A nanobody against the Clp protease adapter ClpS

A loop tryptophan is the landmark of this site on ClpS, the ATP-dependent Clp protease adapter protein, offering a broad ring beside a polar loop. Every structure and binding effect here is a model's prediction, and none is an experimental finding.

Target sequence: MGVMSIALPDVDREVQQRESPEHPAVWQTVVWNDPVNLMSYVVHVFRSYFGFSTDRATALMMDVHERGHAVVAEGPREQMELHAQAMHDYGLWATVRRIPR

Starting nanobody: EVQLVESGGGLVQAGGSLRLFCAASGFTVSGANIAWLRQAPGKRREWVALITMNGHTEYADSVKDRFTISRDNAKNTVSLQMNSLKPEDTAIYFCARNASVGTLLWGQGTQVTVSS

Backbone model:
């Protein structure tokens, strides 16, 4: 029994790693419907940028068209903002939102 | 020709307010998606607020409850009311719209500087 190290259980190291200064919240990239882009163009962008299958890209595009928006990605904030910027570069509107846990 | 012109930027102390305007010519703002984005030195351009063609509004988390986007169809403008400004809001602010398939149109931008 290692008394002298006064080392607490490995929990302290785990806690330090879990307490990264980055927020642990889940972020989403949301693409919004617009009156200019063609449905086929939206599918093209989803396939080209995200690498989605045609079926997945079409389903997401139908969500954009019918529901007004679709969640196209989830993950760390920095990556979700990069996705949103890429969507803007393709001429689509995208936003980033936080999903609290 | 289709154009967007931003105005209303300036220097303001932290805690203050500014109102930005995006004046559209060559098209009507009604029925269009219009967004405000901003770019701080050394950072990527980030979206700030969106007003959709149906009037739905969305805000970046960092500005939620402090900024309000609105559309004035009679004046053919979109505005961004910015309250409780922080030094972190310092940036060039742009308004943008859909131009054609795969293309957005951007204004020249207006500088907002928030001093502590």
């Amino acid at each position: 029994m290692g008394v002298m190290s006064i080392a607490l259980p490995d929990v302290d190291r785990e806690v330090q790693q879990r307490e990264s200064p980055e927020h642990p919240a889940v972020w989403q990239t949301v693409v919004w419907n617009d009156p200019v882009n063609l449905m086929s163009y939206v599918v093209h962008v989803f396939r080209s940028y995200f690498g989605f299958s045609t079926d997945r890209a079409t389903a997401l595009m139908m969500d954009v068209h019918e529901r007004g928006h679709a969640v196209v990605a989830e993950g760390p904030r920095e990556q979700m903002e990069l996705h949103a910027q890429a969507m803007h570069d393709y001429g689509l509107w995208a936003t980033v939102r936080r999903i609290p846990r | 020709e289709v154009q967007l012109v931003e105005s209303g930027g300036g220097l303001v102390q932290a805690g203050g307010s500014l109102r930005l305007f995006c004046a559209a010519s060559g098209f009507t703002v009604s029925g269009a998606n219009i967004a405000w984005l901003r770019q701080a030195p050394g950072k990527r351009r980030e979206w700030v607020a969106l007003i959709t063609m149906n009037g739905h509004t969305e805000y970046a988390d960092s500005v939620k409850d402090r900024f309000t986007i609105s559309r004035d169809n009679a004046k053919n403008t979109v505005s961004l009311q910015m309250n409780s400004l922080k030094p972190e809001d310092t940036a060039i602010y742009f308004c943008a719209r859909n131009a054609s398939v795969g293309t957005l149109l951007w204004g020249q931008g207006t500088q907002v500087t928030v001093s502590s």

Numbering is sequential along each chain. The binder surrounds that tryptophan, target Trp93, with Asn33, Ala35, Leu37, Leu50, Ala96, Asn98 and Leu104. Substitutions are always in the binder, and each mutant is made from and compared with the template, the best design so far.

The model says Asn33Gly, Ala96Leu and Gly102Lys together greatly weaken the interface, leaving no reliable pose. In the template, binder Asn33 hydrogen-bonds to the backbone of target Asn33, Ala96 lies against target Trp93, and the Gly102 backbone bonds to target Asn37. A lost bond or crowding could be responsible.

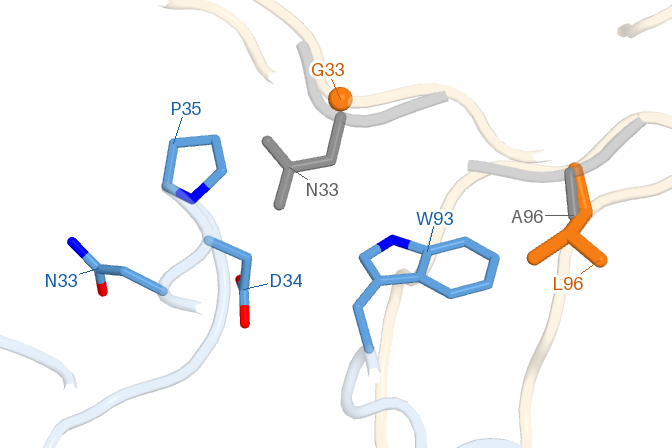
Asn33Gly and Ala96Leu overlaid on the template pose near target Pro35 and Trp93, with old side chains gray, new ones orange and target residues blue. Only one of the repeated predictions is pictured each time, with dashes for its possible hydrogen bonds; only those that persist from model to model count as bonds in the text.

For Met53His, in CDR2, predicted target engagement improves. Methionine touches target Pro35, while histidine also reaches target Asn33, perhaps because a polar ring suits this loop. Binder Asn98 settles against target Trp93 but loses its bond to target Gly91, and binder Leu37 and Ala96 leave the tryptophan. This mutant becomes the template.

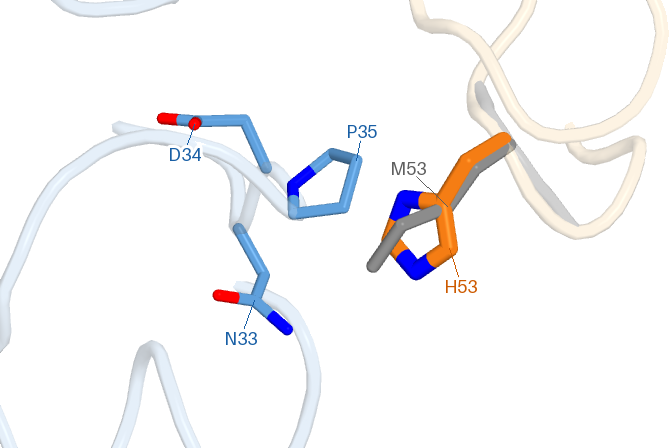
Met53His beside target Asn33, Asp34 and Pro35.

Relative to the template, Asn33Met, Asn98Phe and Val101Ile make the predicted interaction far weaker, with no dependable placement. Phenylalanine cannot reproduce the hydrogen bond from binder Asn98 to target Trp93, and methionine removes the amide at 33. Isoleucine also adds bulk where Val101 meets target Leu38 and Tyr41. The template stands.

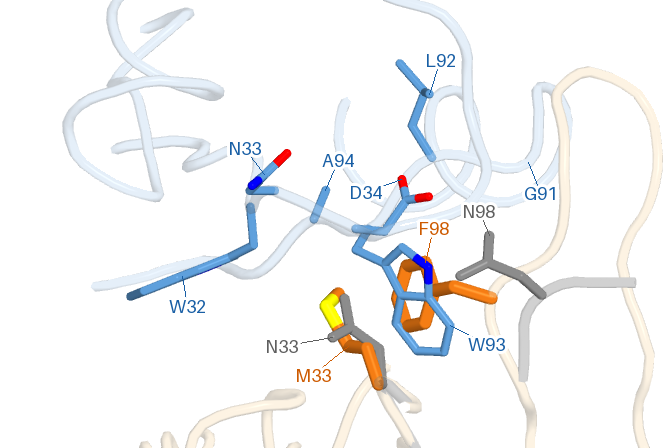
Asn98Phe and Asn33Met overlaid on the template pose near target Asp34 and Trp93.

With Asn33Pro, Ile34Val and Asn98Pro, the model reports a much weaker interface and cannot settle on a pose. Binder Ile34 only grazes target Trp93, so the likelier cause is losing both hydrogen-bonding asparagines to prolines, which also constrain the backbone.

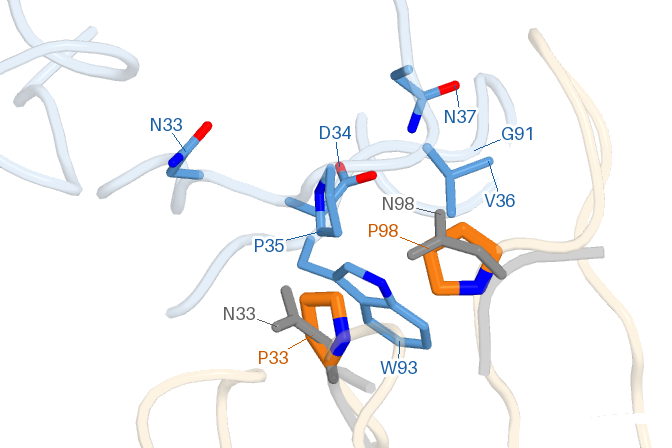
Asn98Pro and Asn33Pro near target Asn33, Asp34 and Trp93.

The computed effect of Gly31Arg, Leu50Ile and Ser100Glu is reduced engagement. Isoleucine keeps leucine's contacts with target Trp32, Trp93 and Thr95, and both new charges stay at the fringe, near target Pro35 and Val36. The contacts do not explain the decline, and the mutant is set aside.

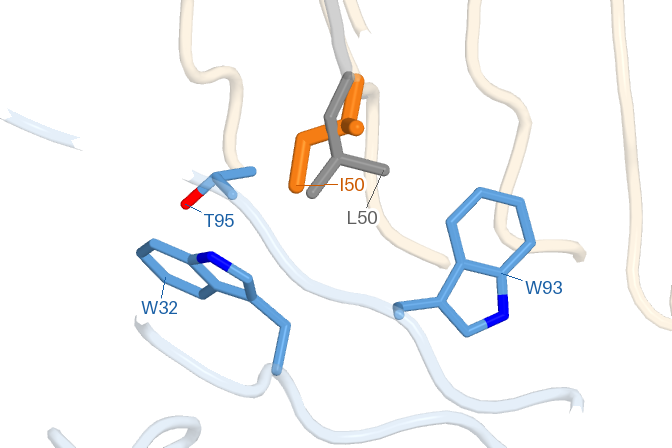
Leu50Ile against target Trp32, Trp93 and Thr95.

Against the template, Gly31Asn, Ile34Phe and His53Tyr make the predicted interaction stronger. Tyrosine keeps histidine's contacts, extends to target Asp34 and hydrogen-bonds to target Asn33. Binder Asn98 gains a bond to target Asp34, although binder Arg44 loses its salt bridge with target Glu78. Positions 31 and 34 remain marginal, so the longer polar ring is a plausible but unisolated cause. All three substitutions carry forward.

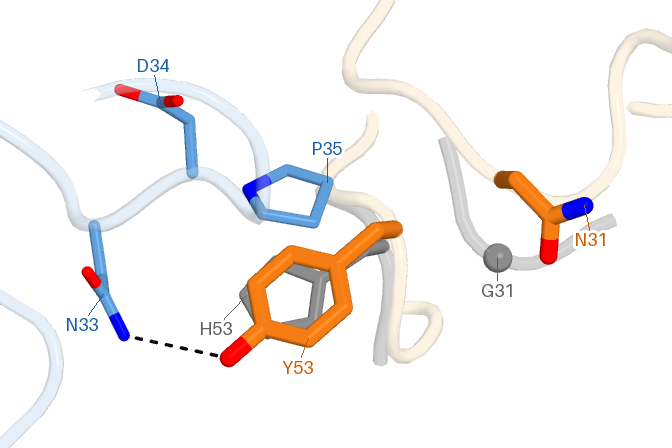
His53Tyr and Gly31Asn beside target Asn33, Asp34 and Pro35.

According to the model, Ala32Leu, Phe34Tyr and Leu104Pro severely weaken the interface, and no trustworthy pose remains. Binder positions 32 and 34 have little contact to lose, whereas Leu104 in CDR3 rests against target His88, Gly91 and Trp93. Proline may fail to fill that space or may distort the loop.

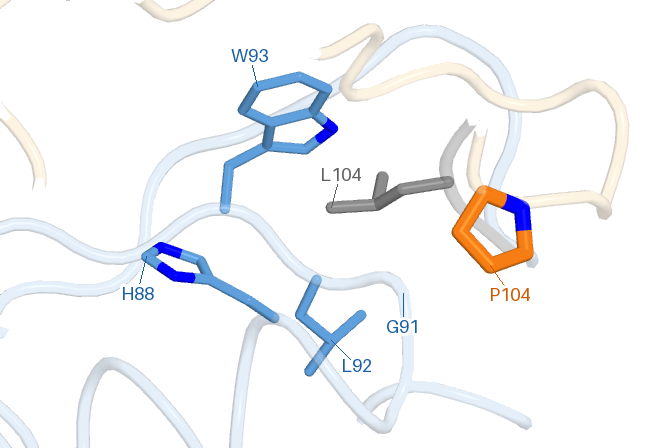
Leu104Pro overlaid on the template pose near target His88, Gly91 and Trp93.

For Asn33Leu, Phe34Tyr and Ser100Leu, predicted engagement falls sharply and the placement becomes uncertain. Leucine is near asparagine in size but cannot bond to the backbone of target Asn33. The other two positions are peripheral, though Tyr34 is shared with the previous mutant and cannot be cleared.

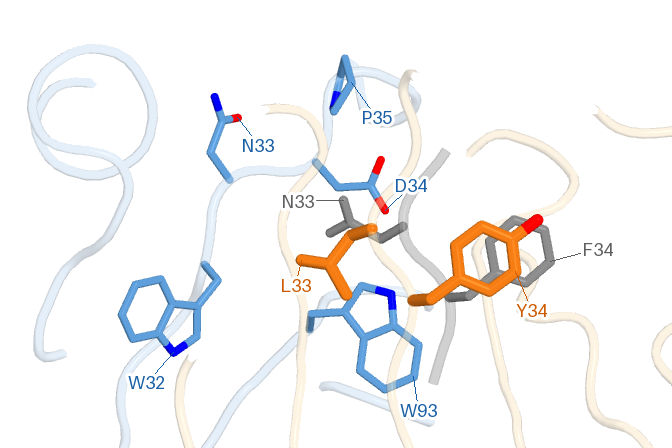
Asn33Leu and Phe34Tyr near target Asn33, Asp34 and Trp93.

Compared with the template, Asn33Asp, Leu50Phe and Tyr53Val give a far weaker modelled interaction, without a credible pose. Aspartate lacks the amide donor and would put negative charge beside target Asp34. Phenylalanine may crowd target Trp32 and Trp93, and valine gives up the tyrosine's hydrogen bond. Any of these could contribute.

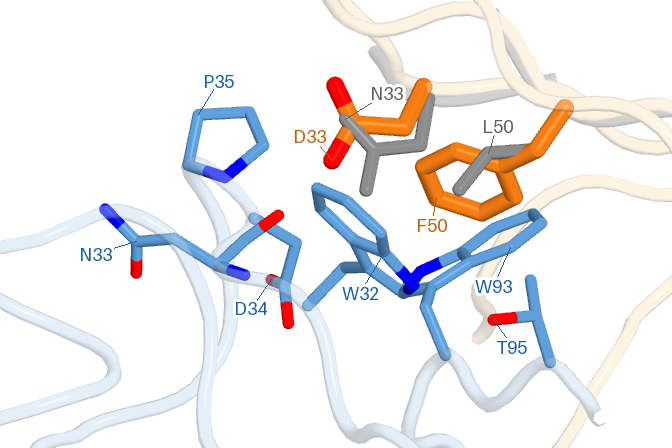
Leu50Phe and Asn33Asp overlaid on the template pose near target Trp32, Asp34 and Trp93.

The model says Leu104Gln alone greatly weakens the interface, leaving the binder without a reliable position. Here the loss belongs to one substitution. The patch formed by target His88, Gly91 and Trp93 apparently needs leucine's nonpolar bulk, which neither a polar amide nor the earlier proline would match. Leu104 stays.

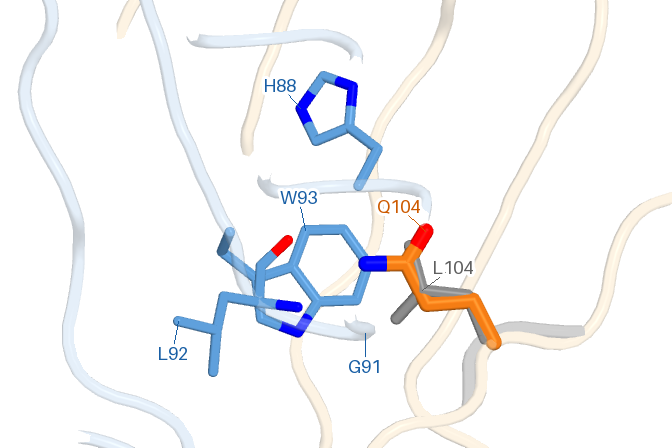
Leu104Gln overlaid on the template pose near target His88, Gly91 and Trp93.

With Phe34Gln, Ala35Gly and Gly102Ser, predicted engagement is comparable to the template's. Serine keeps the backbone bond to target Asn37 and adds contact with target Tyr41, while Gly35 largely withdraws from target Trp93. Binder Asn33 and Leu37 gain contacts with that tryptophan, and Asn98 trades its bond to target Asp34 for one to target Gly91. Gains and losses seem to cancel, and the template is kept.

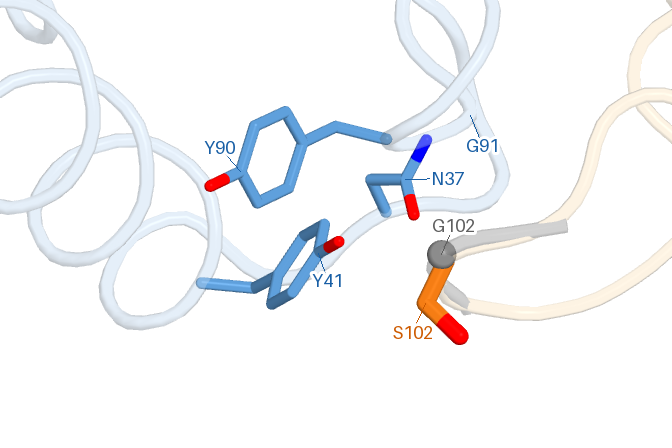
Gly102Ser beside target Asn37 and Tyr41.

Relative to the template, Ala32Ser, Phe34Arg and Val101Pro make the computed interaction stronger. At CDR3 position 101, contact shifts from target Leu38 and Tyr41 to target Val36. Binder Asn31 closes onto target Pro35 and Ala96 returns to target Trp93, while Ser32 and Arg34 stay marginal. Proline may steady the loop, but the credit cannot be divided. This is the new template.

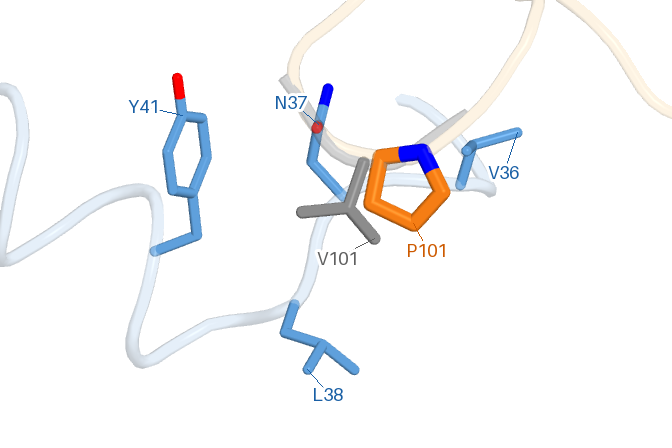
Val101Pro near target Val36, Leu38 and Tyr41.

In the model, Ser32Ala, Asn33Ser and Tyr53Ser greatly weaken the interface. Ser33 still touches target Trp93 and Ser53 target Pro35, but both lose their hydrogen bonds to target Asn33, and binder Asn98 loses its bond to target Asp34. The serines are probably too short to sustain this network.

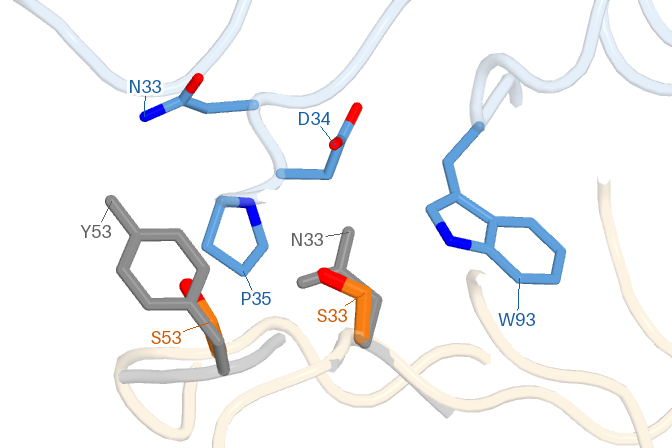
Asn33Ser and Tyr53Ser near target Asn33, Asp34, Pro35 and Trp93.

The predicted effect of Asn31Asp, in CDR1, is engagement about level with the template. Both side chains lie against target Pro35, suggesting that this contact tolerates a negative charge. Asn31 is retained.

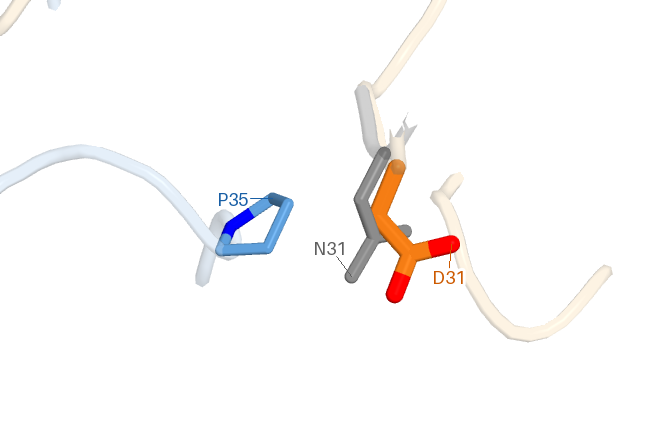
Asn31Asp beside target Pro35.

Set against the template, Ser32Glu, Thr52Phe and Ser100Glu make the predicted interaction much weaker. Phe52 gains fuller contact with target Trp32, but Glu32 drifts off the target, Glu100 stays peripheral and binder Asn31 leaves target Pro35. In the framework, Glu46 loses a salt bridge to target Arg77 and Trp47 a bond to the backbone of target Val96. The added bulk or charge may shift the whole binder.

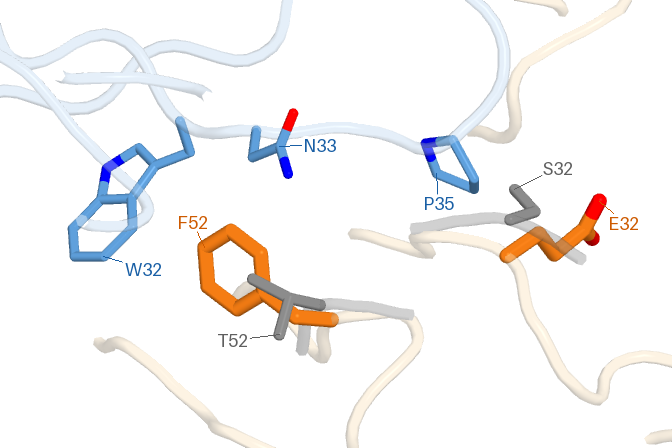
Thr52Phe and Ser32Glu near target Trp32 and Pro35.

The model says Ser100Ile leaves the interface about as strong as before. Like serine, isoleucine only brushes target Val36, so its extra nonpolar surface apparently goes unused. The template is unchanged.

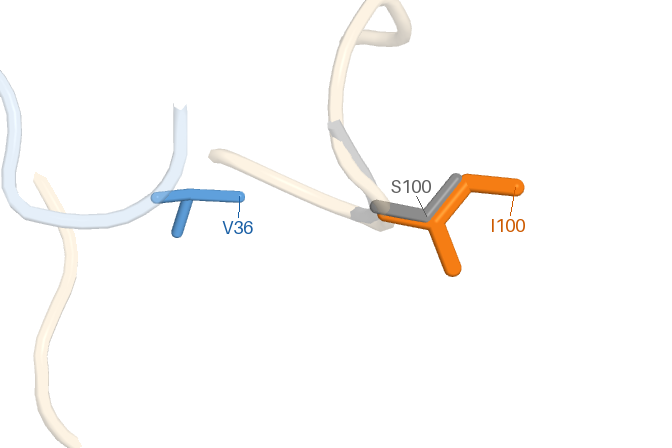
Ser100Ile beside target Val36.

The best design is therefore the template carrying Gly31Asn, Ala32Ser, Ile34Arg, Met53Tyr and Val101Pro. It is predicted to bind far better than the start, with a confidently modelled interface.

Final nanobody: EVQLVESGGGLVQAGGSLRLFCAASGFTVSNSNRAWLRQAPGKRREWVALITYNGHTEYADSVKDRFTISRDNAKNTVSLQMNSLKPEDTAIYFCARNASPGTLLWGQGTQVTVSS

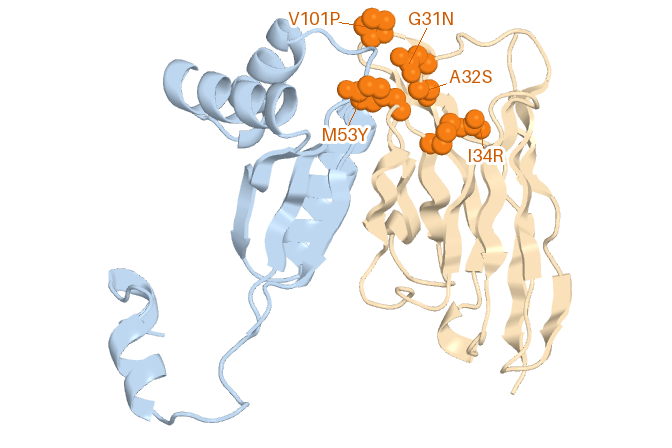
The final complex, with the target pale blue, the binder pale orange and side chains that differ from the start as orange spheres.

The predictions favor a binder that encloses target Trp93 with small side chains at 35 and 96 and leucines at 50 and 104, the evidence being most direct for Leu104. Along target Asn33, Asp34 and Pro35, they favor hydrogen-bonding partners: asparagines at binder 33 and 98, and a polar ring at 53, tyrosine in the best design. Pro101 against target Val36 and a backbone bond from 102 to target Asn37 complete that edge.

The predictions argue against glutamine or proline at binder 104 and short side chains at 53. Every mutant replacing binder Asn33 or Asn98 fares far worse, though neither is changed alone. Binder positions 31, 34 and 100 allow more variety, but both mutants carrying Glu100 score lower, as do both carrying Tyr34, always alongside other substitutions.